Mutating a nanobody against the putative damage-inducible protein DinB

The target is the putative damage-inducible protein DinB from Rhodobacterales.

Target sequence: MITGAYAREMARYSRWENSQLKGFLKALPDEELTRNQGAFFGSIMGTANHLLWGDWIWISRFDKGPGPGGGIPESVSICAGLSDWLSLRDTIDDRITRWSETLGDDELTGPFSWYSAAKEEEVTKPYAQCIIHMFNHQTHHRGQLHQMLTEAGSDAPVSDLVFLPEDF

Starting nanobody, numbered sequentially along the chain: QVKLQESGGGLVQPGGSLRLSCASSVPISSFYKMGWYRQAPGKQRELVAGIYRYGEIIYADSVKGRFTISRDDAKNTVFLQMNSLTTEDTAVYYCNARVLRPGGAEDYWGQGTQVTVSS

Here is the predicted structure of the unmutated complex.
């Protein structure tokens, strides 16, 4: 079980992590961003695209706004390059923040339904579980990106949530 | 064969406006994303604005509030309304269309249209 305060804290954490990630990605040459490192989604850019796609599809369900379309195979290509990713990342972070600010505790005990293109039907799950899943998915792929940045000779974001700045 | 044709560029004074058009030889509903990029002399090509198939719109920070991207599916055309232009907006502007494939993507580019902001 979660609260609206949990969702707001995780949205702040997500913004903090993405802000750091942007800095490290900007410092790498384009050929390093696109080099196939053998990761599940290949490259740093592919993994960053997939991370963003996951946030985009879930926020589109939660706020009923525009979604990414396509599925997991297409997710690695949603942004053509870093400048696109930076702009879209900001847009999706703003949507997640706005959504978290309107989220009330009473609705978090109930169901959540969305149309699953993969199943070609409506799917219903606990709302709290869907929200936990979106943030857990972020953490999983930021872990991959941390390793990929290190392999490329870069530093990586501080991931310890307890160091989230009060004013982020 | 996908062909993109930009029009509407030209010379304009600071503070002025221009509207760029990009006509597509195929229905624009078939593209995942259409967008405008620009390249000033000696600089890398950069995103200006993008519009995704299902409605999400993105802008570069340098143009937010001044530029508006839009599309007209019946005319197979995407537009960029550029207001409050400054000399820093001087560049060749390129139309782009992106088609997604499993595990990849295909990009189509127009030949570009020059925008010059000068007294």

All structures and binding effects described here are computational predictions, not experimental measurements.

1. R98Y, compared with the starting design, is predicted to reduce affinity for the target sharply. In the binder's CDR3 loop, R98 hydrogen-bonds to the backbone of target S77 and rests against A80. With tyrosine there, the nanobody cannot be placed reliably on the target. A rigid ring probably cannot reach the backbone as the long, flexible arginine does. The starting design remains the current lead.

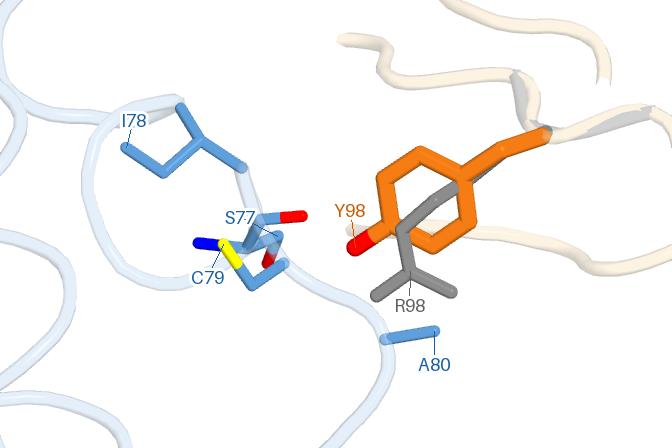
R98Y near target S77, I78, C79 and A80, with the variant laid onto the earlier pose, the old side chain in gray, the new one in orange and target residues in blue. In every panel, a dashed line is a polar contact in that particular model; the text follows the consensus of the predictions, so the two can differ.

2. When G55L is introduced into the current lead, predicted binding declines steeply. Binder G55, in CDR2, only grazes target P66, and the leucine variant has no dependable binding mode. With so little contact to lose, the likelier cause is that the loop needs glycine's small size or backbone freedom. Glycine stays.

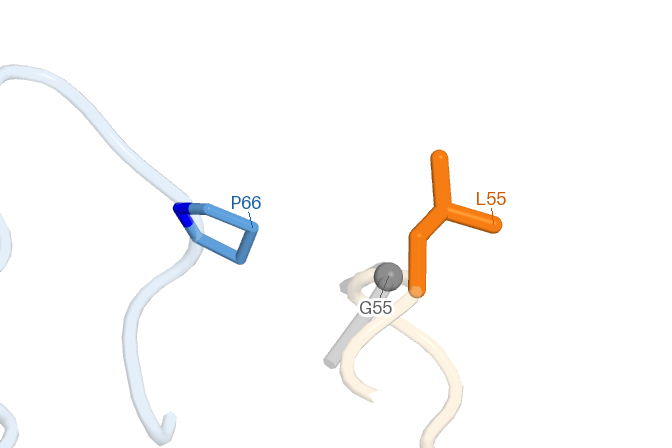
G55L beside target P66.

3. Y54E appears to improve binding to the target in the prediction. The binder's CDR2 tyrosine lies against target P68 and G69, whereas glutamate hydrogen-bonds to the backbone of target G67. Neighboring binder R53 also gains a hydrogen bond to the backbone of target G69. A glycine-rich loop leaves its backbone accessible, which may explain why polar partners suit it better than a broad ring. The Y54E variant becomes the current lead.

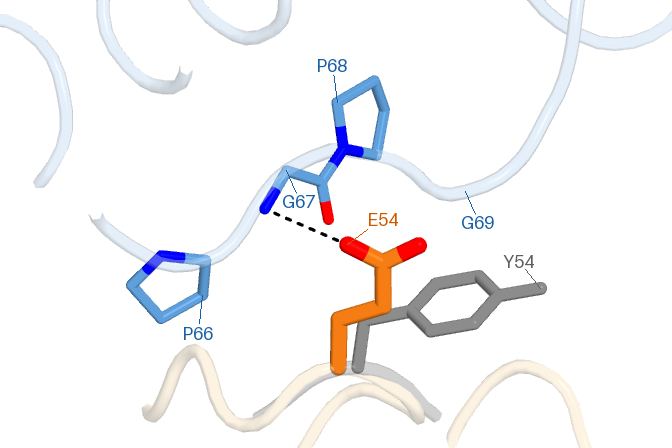
Y54E beside target P66, G67, P68 and G69.

4. The modelled grip of the R98Y variant, now built on the lead carrying E54, loosens greatly. The arginine's contacts with target S77 and A80 disappear, and the nanobody adopts a different pose, in which Y98 hydrogen-bonds to the backbone of target F163 and leans on P165. These contacts evidently do not compensate for losing the original arrangement, and R98 is retained.

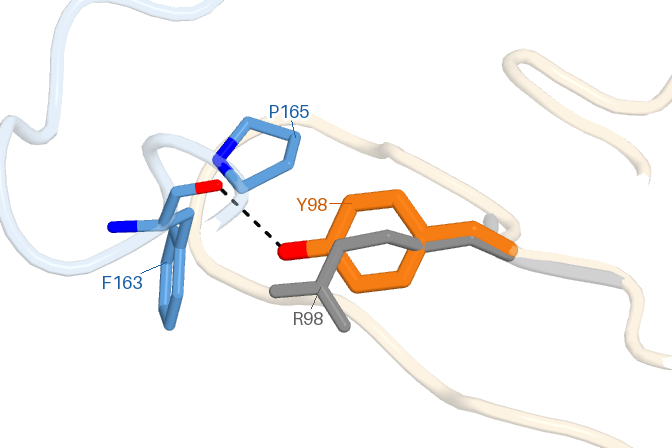
R98Y near target F163 and P165, with the old binder laid onto the new pose.

5. E54T, compared with the current lead, is predicted to enhance affinity for the target. Threonine keeps the hydrogen bond to the backbone of target G67 and also nestles against that residue. The bond therefore needs no negative charge, and a short side chain bearing both a hydroxyl and a methyl group seems to fit this loop more closely. The T54 variant becomes the current lead.

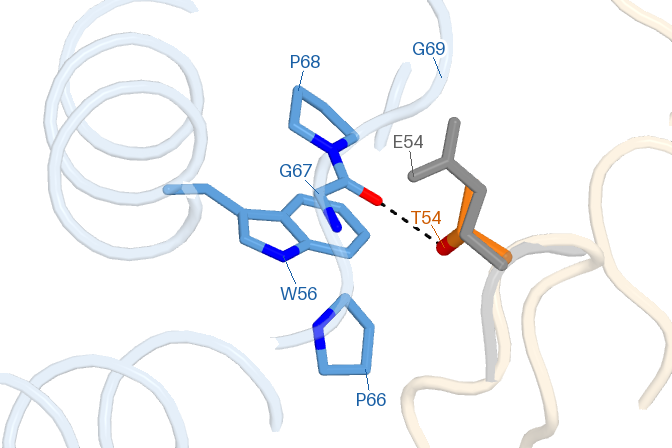
E54T with target W56 and the loop from P66 to G69.

6. When G104A is introduced into the current lead, computed binding holds about steady. In this lead, G104 of CDR3 only brushes target S77, and alanine does the same. The added methyl group seems neither to obstruct nor to contribute, and the mutation is not carried forward.

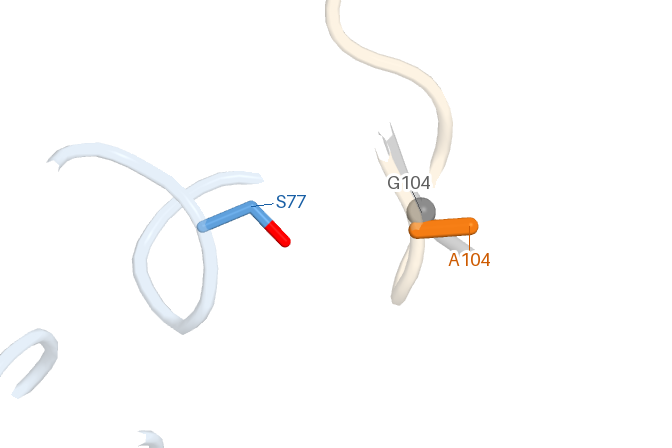
G104A beside target S77.

7. Y32R appears to impair modelled binding severely. Binder Y32, in CDR1, hydrogen-bonds to the backbone of target P68 and presses against P68 and I78. The arginine variant cannot be positioned with confidence. Arginine can donate hydrogen bonds, but its charged, flexible side chain is probably a poor substitute for a ring against these nonpolar residues. The lead keeps Y32.

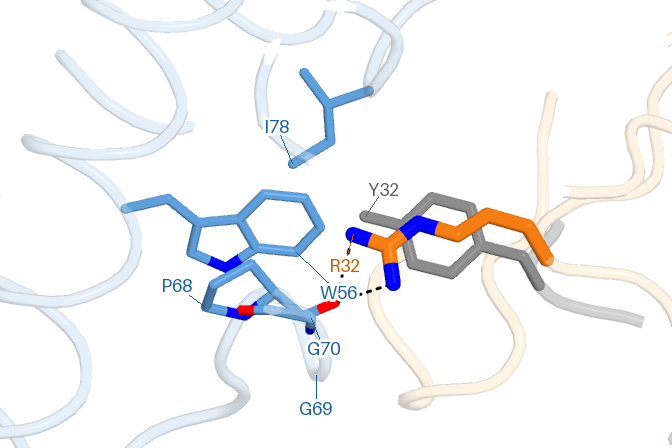
Y32R among target W56, P68, G69, G70 and I78.

8. The predicted grip of the Y52F variant on the target loosens greatly. Binder Y52, in CDR2, sits against target W56 and L88 and hydrogen-bonds to the backbone of I78. Phenylalanine preserves the ring contacts but loses that bond, and the bond from binder R53 to target G69 goes too. Because only a hydroxyl is removed, this step points to that group as an anchor, perhaps one that also steadies the rest of CDR2. Tyrosine stays.

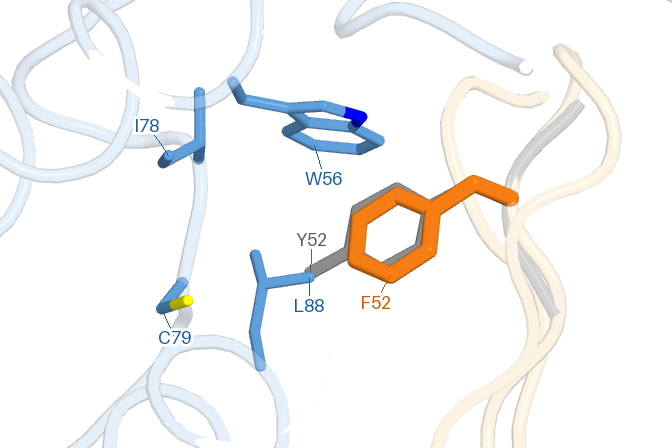
Y52F among target W56, I78, C79 and L88.

9. Y32L, compared with the current lead, is predicted to reduce affinity by a wide margin. Leucine loses the hydrogen bond to target P68 and only skims P68, S77 and I78, while binder L100 no longer rests on target S77. Hydrophobic character alone thus seems insufficient without tyrosine's reach, flat shape or hydroxyl. The lead is unchanged.

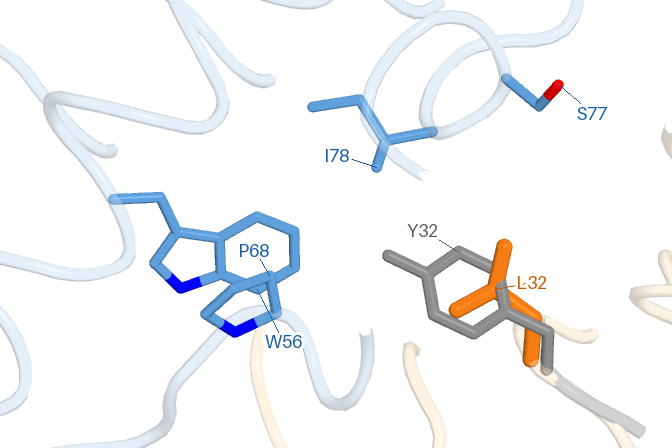
Y32L among target W56, P68, S77 and I78.

10. When Y52H is introduced into the current lead, predicted binding declines sharply. No trustworthy pose emerges, so the histidine's contacts are unknown. Its smaller, more polar ring probably cannot both cover target W56 and L88 and reach the backbone of I78 as tyrosine does. Y52 is retained.

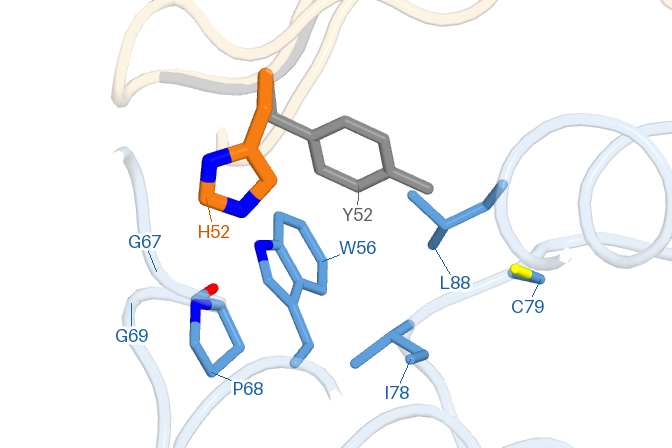
Y52H near target W56, I78, C79, L88 and the loop from G67 to G69, with the variant laid onto the earlier pose.

11. G104N appears to have essentially no effect on computed binding. Like glycine, asparagine makes only glancing contact with target S77. A backbone-to-backbone hydrogen bond between binder G103 and target P73, also seen in the starting design, returns without evident benefit. An extra contact need not mean a better design, and the lead keeps G104.

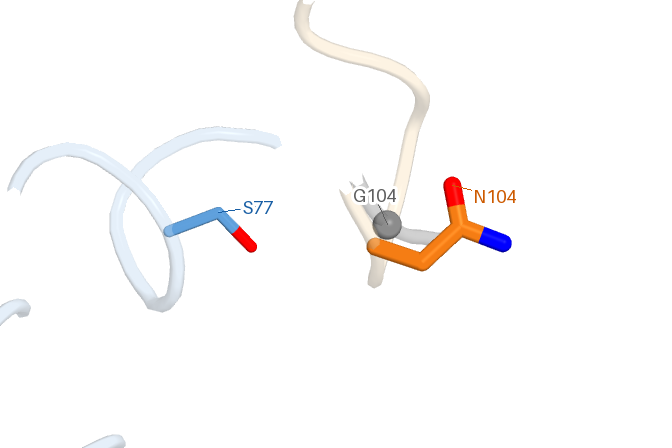
G104N beside target S77.

12. The modelled grip of the E56I variant on the target loosens drastically. Binder E56, in CDR2, forms a salt bridge with target R95, hydrogen-bonds to target W56, and lies along that tryptophan and T91. The isoleucine variant has no reliable placement. Isoleucine offers nonpolar surface but neither a charge nor a hydrogen-bond acceptor, which probably accounts for the loss. Glutamate stays.

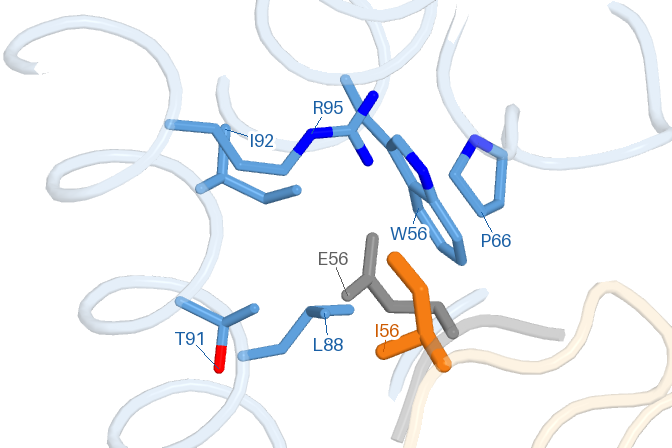
Binder mutation E56I among target W56, P66, L88, T91, I92 and R95.

13. G55K, compared with the current lead, is predicted to reduce affinity for the target. Lysine, like glycine, only grazes target P66, so the contacts do not explain the result. As in step 2, a large side chain may disturb the shape of CDR2. The mutation is dropped.

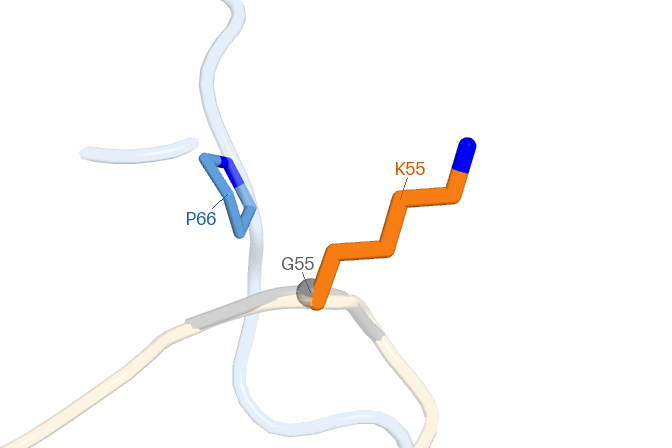
G55K beside target P66.

14. When G55L is introduced into the current lead, which now carries T54, predicted binding declines, though by less than in step 2. Leucine makes no lasting contact with the target, and binder E56 loses its contact with target T91. This is consistent with added bulk shifting the neighboring residues while supplying nothing of its own. G55 is retained.

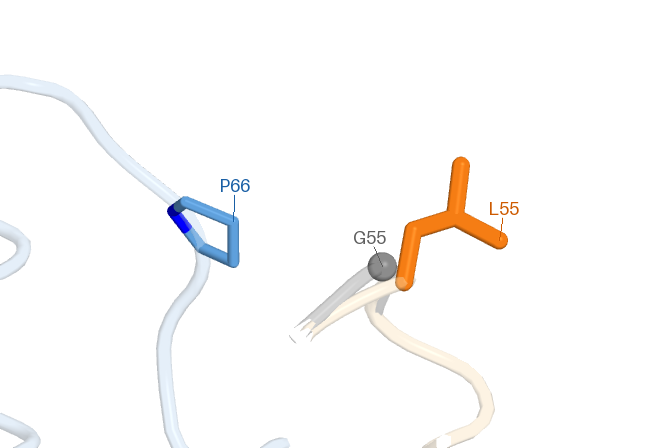
G55L next to target P66.

15. R98I appears to impair binding severely in the prediction. Isoleucine's side chain cannot reproduce the arginine's hydrogen bond to the backbone of target S77, and the variant settles into no convincing pose. Together with R98Y, this suggests that the position needs a long hydrogen-bond donor, and that nonpolar bulk near target A80 is not enough. The lead keeps R98.

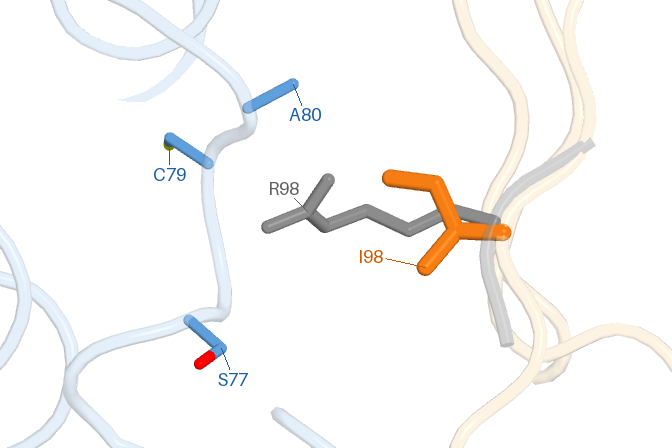
R98I near target S77, C79 and A80, with the variant laid onto the earlier pose.

The best design overall is the lead from step 5. It differs from the start only by Y54T, reached by way of glutamate. It is predicted to bind far better than the starting nanobody, and its interface is modelled with confidence.

Final sequence: QVKLQESGGGLVQPGGSLRLSCASSVPISSFYKMGWYRQAPGKQRELVAGIYRTGEIIYADSVKGRFTISRDDAKNTVFLQMNSLTTEDTAVYYCNARVLRPGGAEDYWGQGTQVTVSS

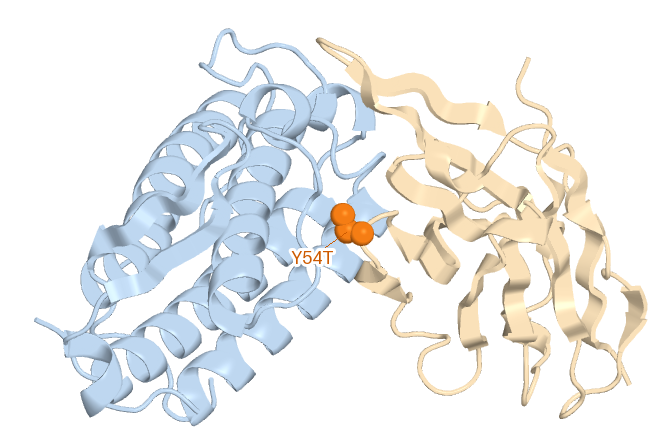
The whole final complex, with the target in pale blue, the binder in pale orange and the Y54T side chain as orange spheres.

The predictions favor a binder that hydrogen-bonds to the backbone of this target's loops while covering the nonpolar side chains nearby. Binder Y32 does so at target P68, Y52 at target I78, and R98 at target S77, while binder E56 supplies an acidic partner for target R95 and a hydrogen bond to target W56. At binder position 54, small, polar threonine is preferred to glutamate, and both to tyrosine, with binder R53 bonding to the same target loop.

Other contacts in the final model were not tested by mutation. Binder K33, Y37, L47, I58 and Y59 engage the target helix from S83 to L88, and binder L100 rests on target E74 and S77. Binder D61 lies near the like-charged target D90, a possible but untested liability.

The predictions disfavor replacing the binder's tyrosines at 32 and 52, even with phenylalanine at 52, trading E56 or R98 for a hydrophobic residue, and putting a large side chain in place of G55. Binder position 104 tolerates alanine or asparagine, but neither is expected to strengthen binding.